# Minibinder design against an Acidobacteriota 2'-5' RNA ligase

The target was a 2'-5' RNA ligase from an Acidobacteriota bacterium, possibly a single domain of it.

Target sequence: MGWGQTFTCPDGVERINLFAAVVYIPDPLAKFLDDLRKEMVLGCVVRAHVTVLPPRPLHVAPEAAVSAARSIAEDFAPFEIEAGEVEIFRATDVIYIGIKKGVDHLREMYRALNRGPLAFQEPFAYHPHITLAQGLVPEQVEKLYRLARDQWEAFPHAKRLFADRVHFVQSTNACTWLDIAEFSLRGVPVP

Starting binder sequence: SEKEEYKREIKAMIKYFRNIAKYMDNEKAKEFEKAIDEAEKVLENGDEKELKEILRKMVRFLSQI

The two are predicted to dock like this:
């Protein structure tokens, strides 16, 4: 039983064999999203991001995974991501911001990274997005959706970012993710 | 139906948890195994509300690790 509600962050920090690749969102969008996420879910400490490679365990040494991920990521060109609207994954009640531009680029990166030492069979089709809230009680979903939508509509800056790097991150038992490597996107654009 | 959709998502999440657990140390693997066992019981005998609740718990569990 005792697995469902243990989200406290212990003093001792241990690394967990779960790794992901993400694009972090820069300011001013990052500050807004980080604040919104904290308002929607108390105790949220994860930086706003778009996941490129969802969490998976490694079956190789982390150094080998980092080397493979770097080689793959560096072949991709920098690109623009434009955020879309606030939406809900209704089965799981996850509230998120969709991606309006950059979806195909993100899908290609996902497919390229999800092989070899990083291969993992995903339970769901890859849908790039910016998570705002998850694990909500059903009674709060509509209220938080409207909160997020209204604040997103009022956001006074561009809802775009230039993605020029990917961060490889590792989960901890302290409800955090450690940045363990950063890869520049150095590929040449192919029209 | 929503009930069938929840079952489909729970089955996928169980598969995901099993594949993660293979590469965890014993203590962490036990956490995933406990979640899987609970989810399988709800999948077999749960009503629509119970199915959605276990799916919510599994999603929340992932957000904490």
């Amino acid at each position: 039983m005792g697995w469902g509600q243990t989200f406290t962050c212990p003093d001792g920090v241990e690394r967990i064999n779960l790794f992901a690749a993400v694009v972090y969102i820069p300011d001013p969008l990052a500050k807004f999203l980080d604040d919104l996420r904290k308002e929607m879910v108390l105790g949220c400490v994860v930086r706003a991001h778009v996941t490129v490679l969802p969490p998976r365990p490694l079956h190789v040494a982390p150094e080998a995974a980092v080397s493979a991920a770097r080689s793959i990521a560096e072949d991709f060109a920098p690109f623009e991501i434009e955020a879309g609207e606030v939406e809900i994954f209704r089965a799981t009640d996850v509230i998120y911001i969709g991606i309006k531009k950059g979806v195909d680029h993100l899908r290609e990166m996902y497919r390229a990274l999800n092989r070899g030492p990083l291969a993992f069979q995903e339970p769901f089709a890859y849908h790039p997005h910016i998570t705002l809230a998850q694990g909500l009680v059903p009674e709060q979903v509509e209220k938080l959706y409207r909160l997020a939508r209204d604040q997103w509509e009022a956001f006074p800056h561009a809802k775009r970012l230039f993605a020029d790097r990917v961060h490889f991150v590792q989960s901890t038992n302290a409800c955090t993710w450690l940045d363990i490597a950063e890869f520049s996107l150095r590929g040449v654009p192919v029209p | 139906s929503e009930k069938e959709e929840y079952k489909r998502e729970i089955k996928a999440m169980i598969k995901y948890f099993r594949n993660i657990a293979k590469y965890m140390d014993n203590e962490k693997a036990k956490e995933f195994e406990k979640a899987i066992d609970e989810a399988e019981k709800v999948l077999e005998n749960g009503d629509e509300k119970e199915l959605k609740e276990i799916l919510r718990k599994m999603v929340r569990f992932l957000s904490q690790i």

All structures and binding effects described here were computed, and none was measured.

Candidate 1. Swapping Tyr16 to Val in the binder's first helix gave a poorer predicted binder than the starting design. The tyrosine had rested against the target's Phe120 and Pro123 and hydrogen-bonded to the backbone of its Pro55. Valine kept the nonpolar contacts but could not make the bond. A short, branched side chain probably covered this patch less well than a flat ring, and valine also tends to fit helices less comfortably. The starting design remained the incumbent.

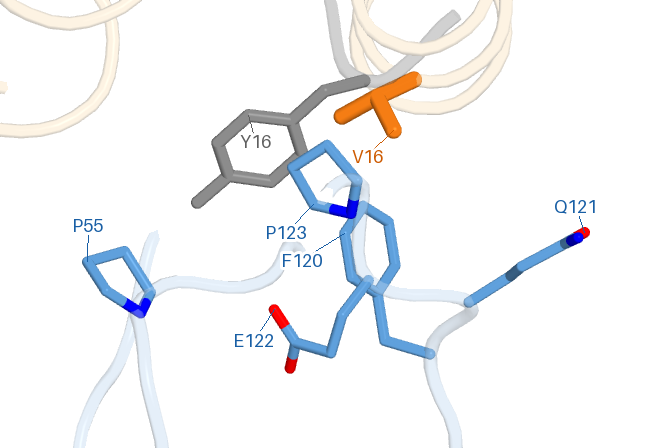
Binder Tyr16 to Val, with the old side chain in gray, the new one in orange, and target residues including Pro55, Phe120 and Pro123 in blue. The close-ups each come from a single predicted structure, whose polar contacts are dashed; the text goes by what most predictions agree on, which may be fewer bonds.

Candidate 2. Arg56 to Lys, in the binder's third helix, was predicted to be advantageous. Arginine had leaned on the target's Pro138, whereas lysine lay along Thr92, formed a salt bridge with Asp93 and hydrogen-bonded to the backbone of Leu136. The charge was the same, so the gain likely came from placing it beside an acid and a backbone acceptor. Elsewhere, binder Met13 and Ile20 gained contacts while Ser63 and Gln64 lost theirs, but the same shifts had accompanied Val16. The Lys56 design became the incumbent.

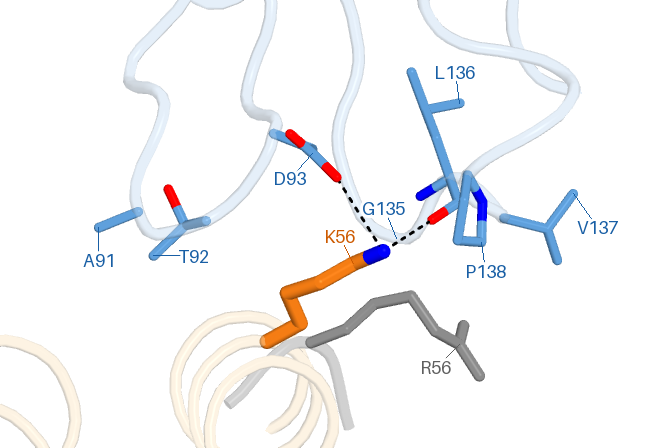
Binder Arg56 to Lys, shown with target Thr92, Asp93, Leu136 and Pro138.

Candidate 3. Tyr23 to Asn, at the end of the binder's first helix, was computed to be strongly unfavorable. Both residues made a backbone hydrogen bond to the target's Asn17 and touched its Pro57. The difference lay at target His59, where the tyrosine's packing gave way to a hydrogen bond from asparagine. A small amide apparently could not make up for the broad surface of an aromatic ring, and Tyr23 stayed.

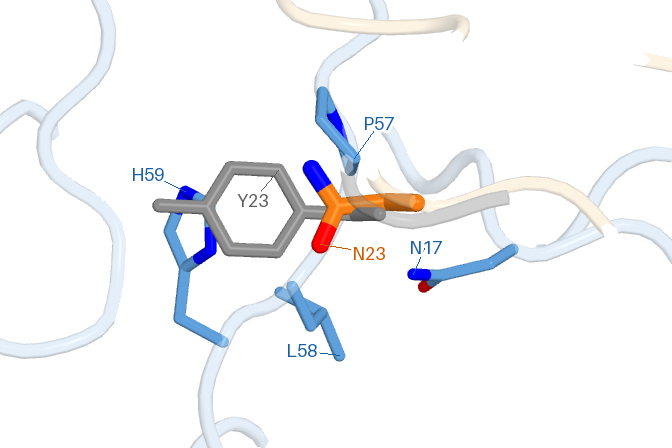
Binder Tyr23 to Asn, beside target Asn17, Pro57 and His59.

Candidate 4. Glu5 to Asn in the binder's first helix, together with Leu55 to Ile in its third, produced a far poorer predicted binder. Glu5 had only grazed the target's Ala91, and asparagine found no lasting partner. Leu55 had sat firmly against target Ala91 and Thr92, which isoleucine merely brushed. Branching closer to the backbone may have drawn the side chain away from this loop, but the cost could not be assigned to either swap alone. Neither was kept.

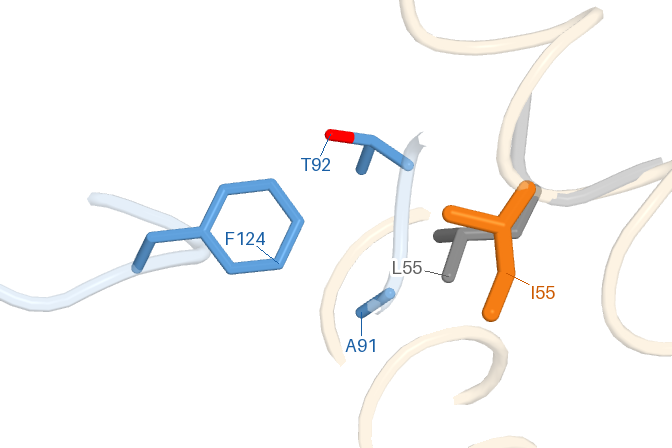
Binder Leu55 to Ile, near target Ala91, Thr92 and Phe124.

Candidate 5. The binder's first helix received both Ala12 to Phe and Ile20 to Val, and the predicted effect was strongly negative. Phenylalanine kept alanine's contact with the target's Pro123 and added Glu122, while valine met the same target residues as isoleucine, Pro57 and Phe120. These contacts did not explain the drop. Crowding by the new ring and a looser fit of the smaller valine were both possible, and the incumbent stood.

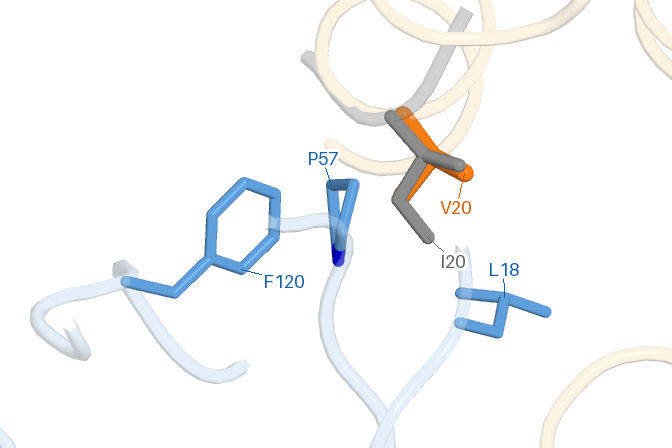
Binder Ile20 to Val, with target Leu18, Pro57 and Phe120.

Candidate 6. Tyr16 to His made a better predicted binder. Like valine before it, histidine stayed against the target's Phe120 and Pro123 and gave up the hydrogen bond to Pro55. That bond therefore looked dispensable, and its loss was an unlikely explanation for the valine result. A compact, flat ring may have suited the patch best, although the contacts did not show why it outdid tyrosine. His16 joined Lys56 in the incumbent.

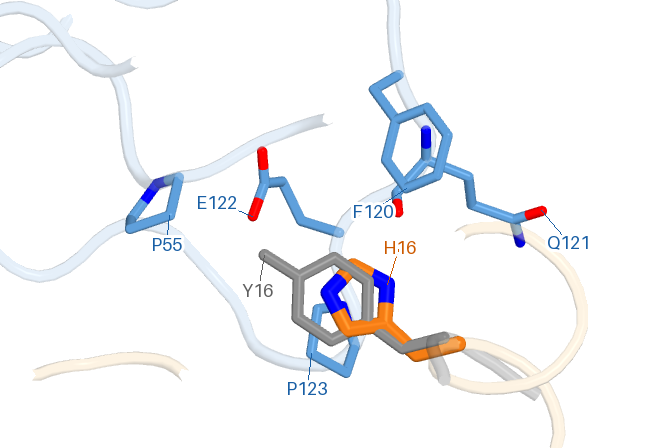
Binder Tyr16 to His, shown with target Pro55, Phe120 and Pro123.

Candidate 7. Tyr23 to Trp in the binder was predicted to be tolerated, with no clear gain. Tryptophan preserved the backbone hydrogen bond to the target's Asn17 and lay against its Pro57 and His59, just as tyrosine had. Set beside the asparagine result, this suggested that the site rewarded an aromatic face and did not need the tyrosine hydroxyl. The incumbent kept Tyr23.

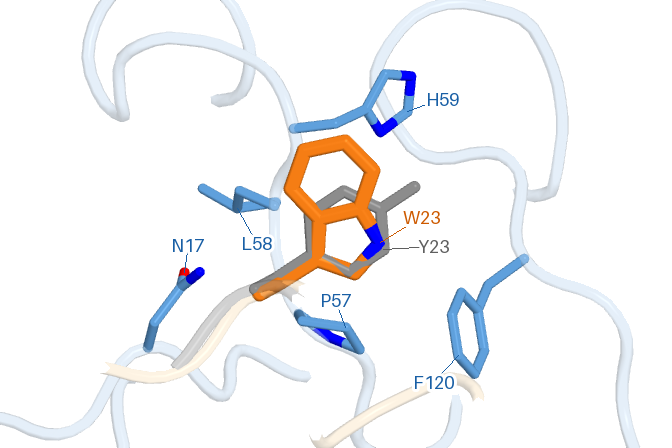
Binder Tyr23 to Trp, next to target Asn17, Pro57, His59 and Phe120.

Candidate 8. Ile65 to Leu, at the binder's C-terminus, was computed to be about neutral. Isoleucine had nestled against Val22, His49 and Trp177 on the target's strands, and leucine kept the last two while losing Val22. The two side chains match in size and hydrophobicity, and a chain end probably had enough freedom to accommodate either shape. The swap was not carried forward.

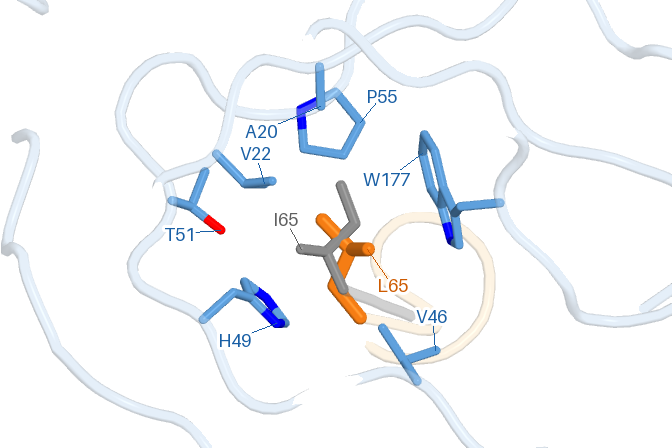
Binder Ile65 to Leu, among target Val22, His49 and Trp177.

Candidate 9. For Glu31 to Ser, in the binder's second helix, the predicted effect was negative. Serine retained the hydrogen bond to the backbone of the target's Trp3, and the only loss was a contact between binder Phe61 and target Gly2. This offered little explanation. Serine favors helices less than glutamate does, so the cost may have arisen within the binder itself. Glu31 stayed.

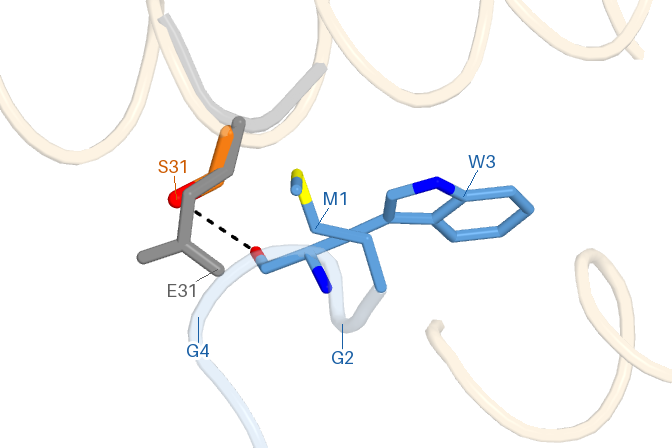
Binder Glu31 to Ser, by the target's N-terminal residues Met1 to Gly4.

Candidate 10. Lys34 to Arg, also in the binder's second helix, left predicted binding essentially unchanged. Lysine had rested on the target's Trp3, which arginine only skimmed. Binder Glu31 lost its hydrogen bond to Trp3, and binder Phe61 parted from target Gly2. Those links to the target's N-terminus thus seemed to contribute little, making the Gly2 contact a doubtful cause of the serine result too. The incumbent was retained.

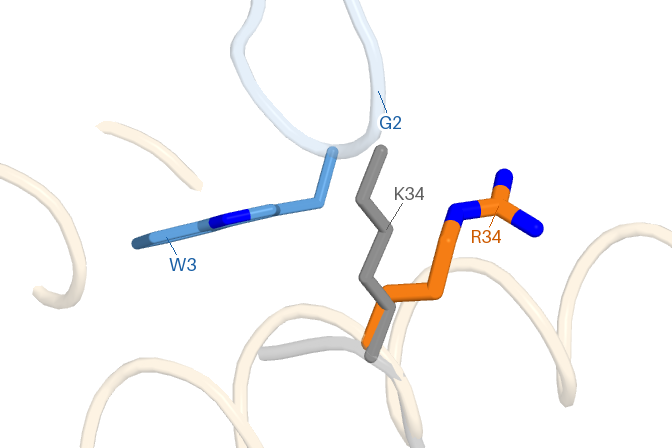
Binder Lys34 to Arg, with target Gly2 and Trp3.

Candidate 11. Phe61 to Ile, in the binder's third helix, was predicted to be damaging. The phenyl ring had lain against the target's Gly2 and Trp3, but isoleucine made no persistent contact with the target. Binder Glu31 and Glu38 also lost their hold on Trp3. The ring may have helped seat that tryptophan, or it may have supported the packing of the binder's own helices. Phe61 was kept.

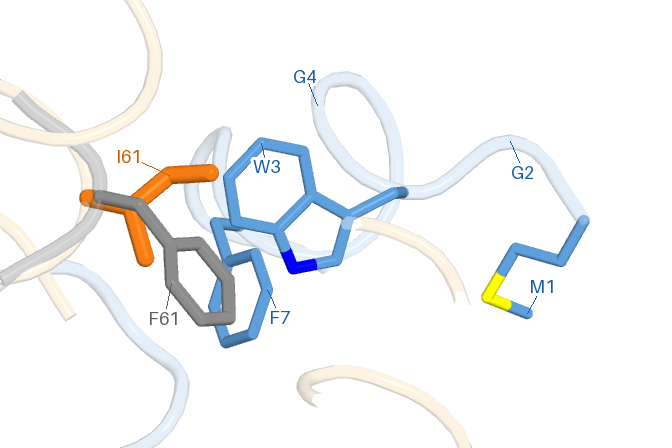
Binder Phe61 to Ile, near target Gly2, Trp3 and Phe7.

Candidate 12. Glu9 to Met in the binder's first helix, combined with Gln64 to Pro in its tail, was computed to be favorable. Glutamate had touched only the target's Phe124, while methionine reached both Phe124 and Ala91, plausibly a better match for two nonpolar partners. Position 64 moved from target Met1 to Gln134, and proline may have stiffened the tail. Binder Glu31 and Phe61 again lost their links to the target's Trp3 and Gly2, respectively. Neither swap was tested alone, so the credit belonged to the pair, and both entered the incumbent.

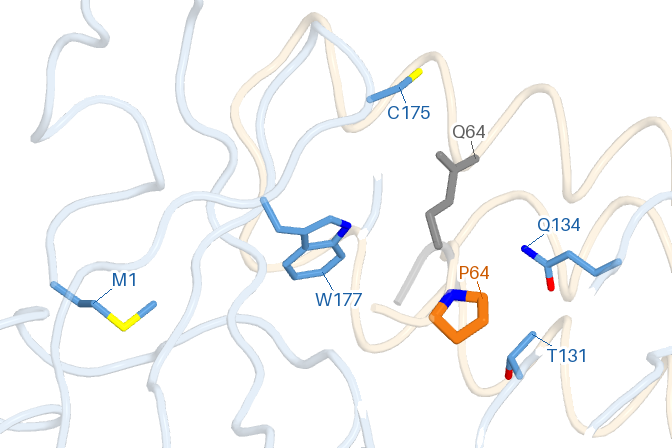
Binder Gln64 to Pro, shown with target Met1, Gln134 and Trp177.

Candidate 13. Ala12 to Ile, in the binder's first helix, was neither a better nor a poorer predicted binder. Alanine in this incumbent touched the target's Phe124, and isoleucine extended to Pro123 as well. There appeared to be room for a larger aliphatic group, but no reward for it. Ala12 remained.

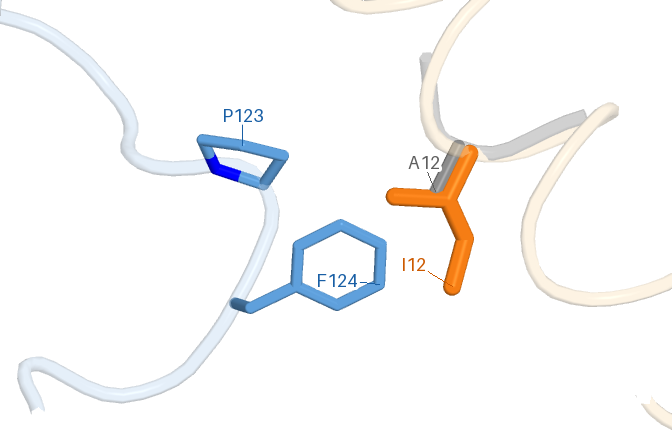
Binder Ala12 to Ile, against target Pro123 and Phe124.

Candidate 14. Ala12 to Arg, paired with Met24 to Lys in the loop after the binder's first helix, was computed to be unfavorable. Arginine reached the target's Pro123 and Phe124, much as isoleucine had. Methionine had spanned target Ile16, Asn17 and Leu18, whereas lysine held none of them, and binder Tyr23 lost its backbone bond to Asn17. New hydrogen bonds from binder His16 and Glu31 to the backbones of target Gln121 and Trp3 did not compensate. Putting a charge against a largely hydrophobic patch was a likely cause, though the arginine could not be ruled out. Both swaps were dropped.

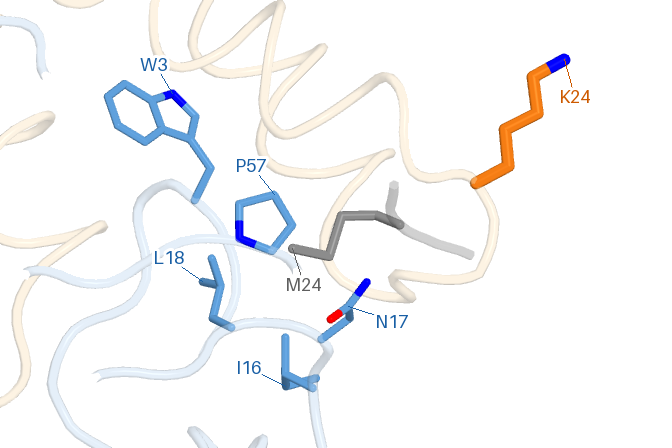
Binder Met24 to Lys, beside target Ile16, Asn17 and Leu18.

Candidate 15. Ile65 to Leu, now in the binder carrying Met9 and Pro64, again had a neutral predicted effect. Isoleucine had touched the target's Ala20, Val22, His49 and Trp177, with a backbone hydrogen bond to His49. Leucine settled instead against target Cys44, Thr131 and Gln134. Such a move at no apparent cost suggested that the binder's end had more than one acceptable resting place. Ile65 stayed.

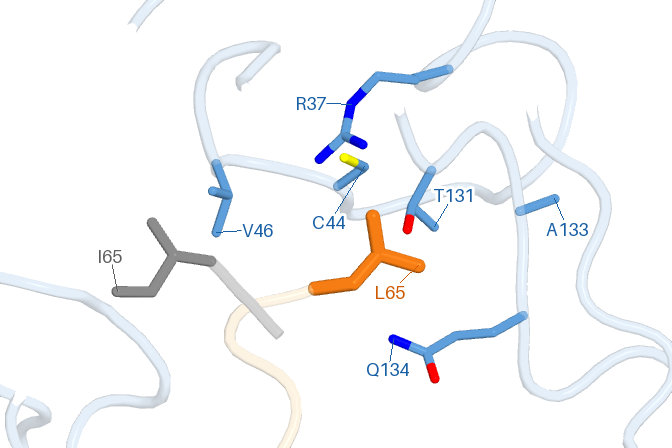
Binder Ile65 to Leu, with the old binder laid onto the new pose, near target Cys44, Thr131 and Gln134.

The best design overall was candidate 12, carrying Glu9 to Met, Tyr16 to His, Arg56 to Lys and Gln64 to Pro. It was a far better predicted binder than the starting design, and its interface was modelled with confidence.

Final binder sequence: SEKEEYKRMIKAMIKHFRNIAKYMDNEKAKEFEKAIDEAEKVLENGDEKELKEILKKMVRFLSPI

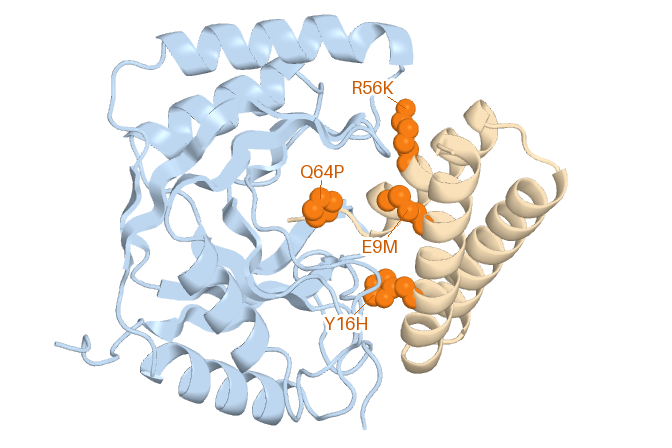
The whole final complex, with the target in pale blue, the binder in pale orange, and the side chains that differ from the start as orange spheres.

The predictions favored a largely nonpolar first helix, with binder Met9, Ala12, Met13, His16 and Ile20 covering the target's Ala91, Pro57, Phe120, Pro123 and Phe124. They favored a compact ring at binder position 16 and a large aromatic at 23, against target Pro57 and His59. On the third helix, lysine at 56 was preferred, joining binder Lys52 at target Asp93. Binder Met24 at target Ile16 and Leu18, Leu55 at target Ala91 and Thr92, and Pro64 at target Gln134 also looked suitable, although these positions were only changed in pairs, as were 9 and 20. Either isoleucine or leucine served at 65. The predictions argued against valine at 16, asparagine at 23 and, more tentatively, a charge at 24. They also disfavored serine at 31 and isoleucine at 61, even though neither position contacted the target in the final model.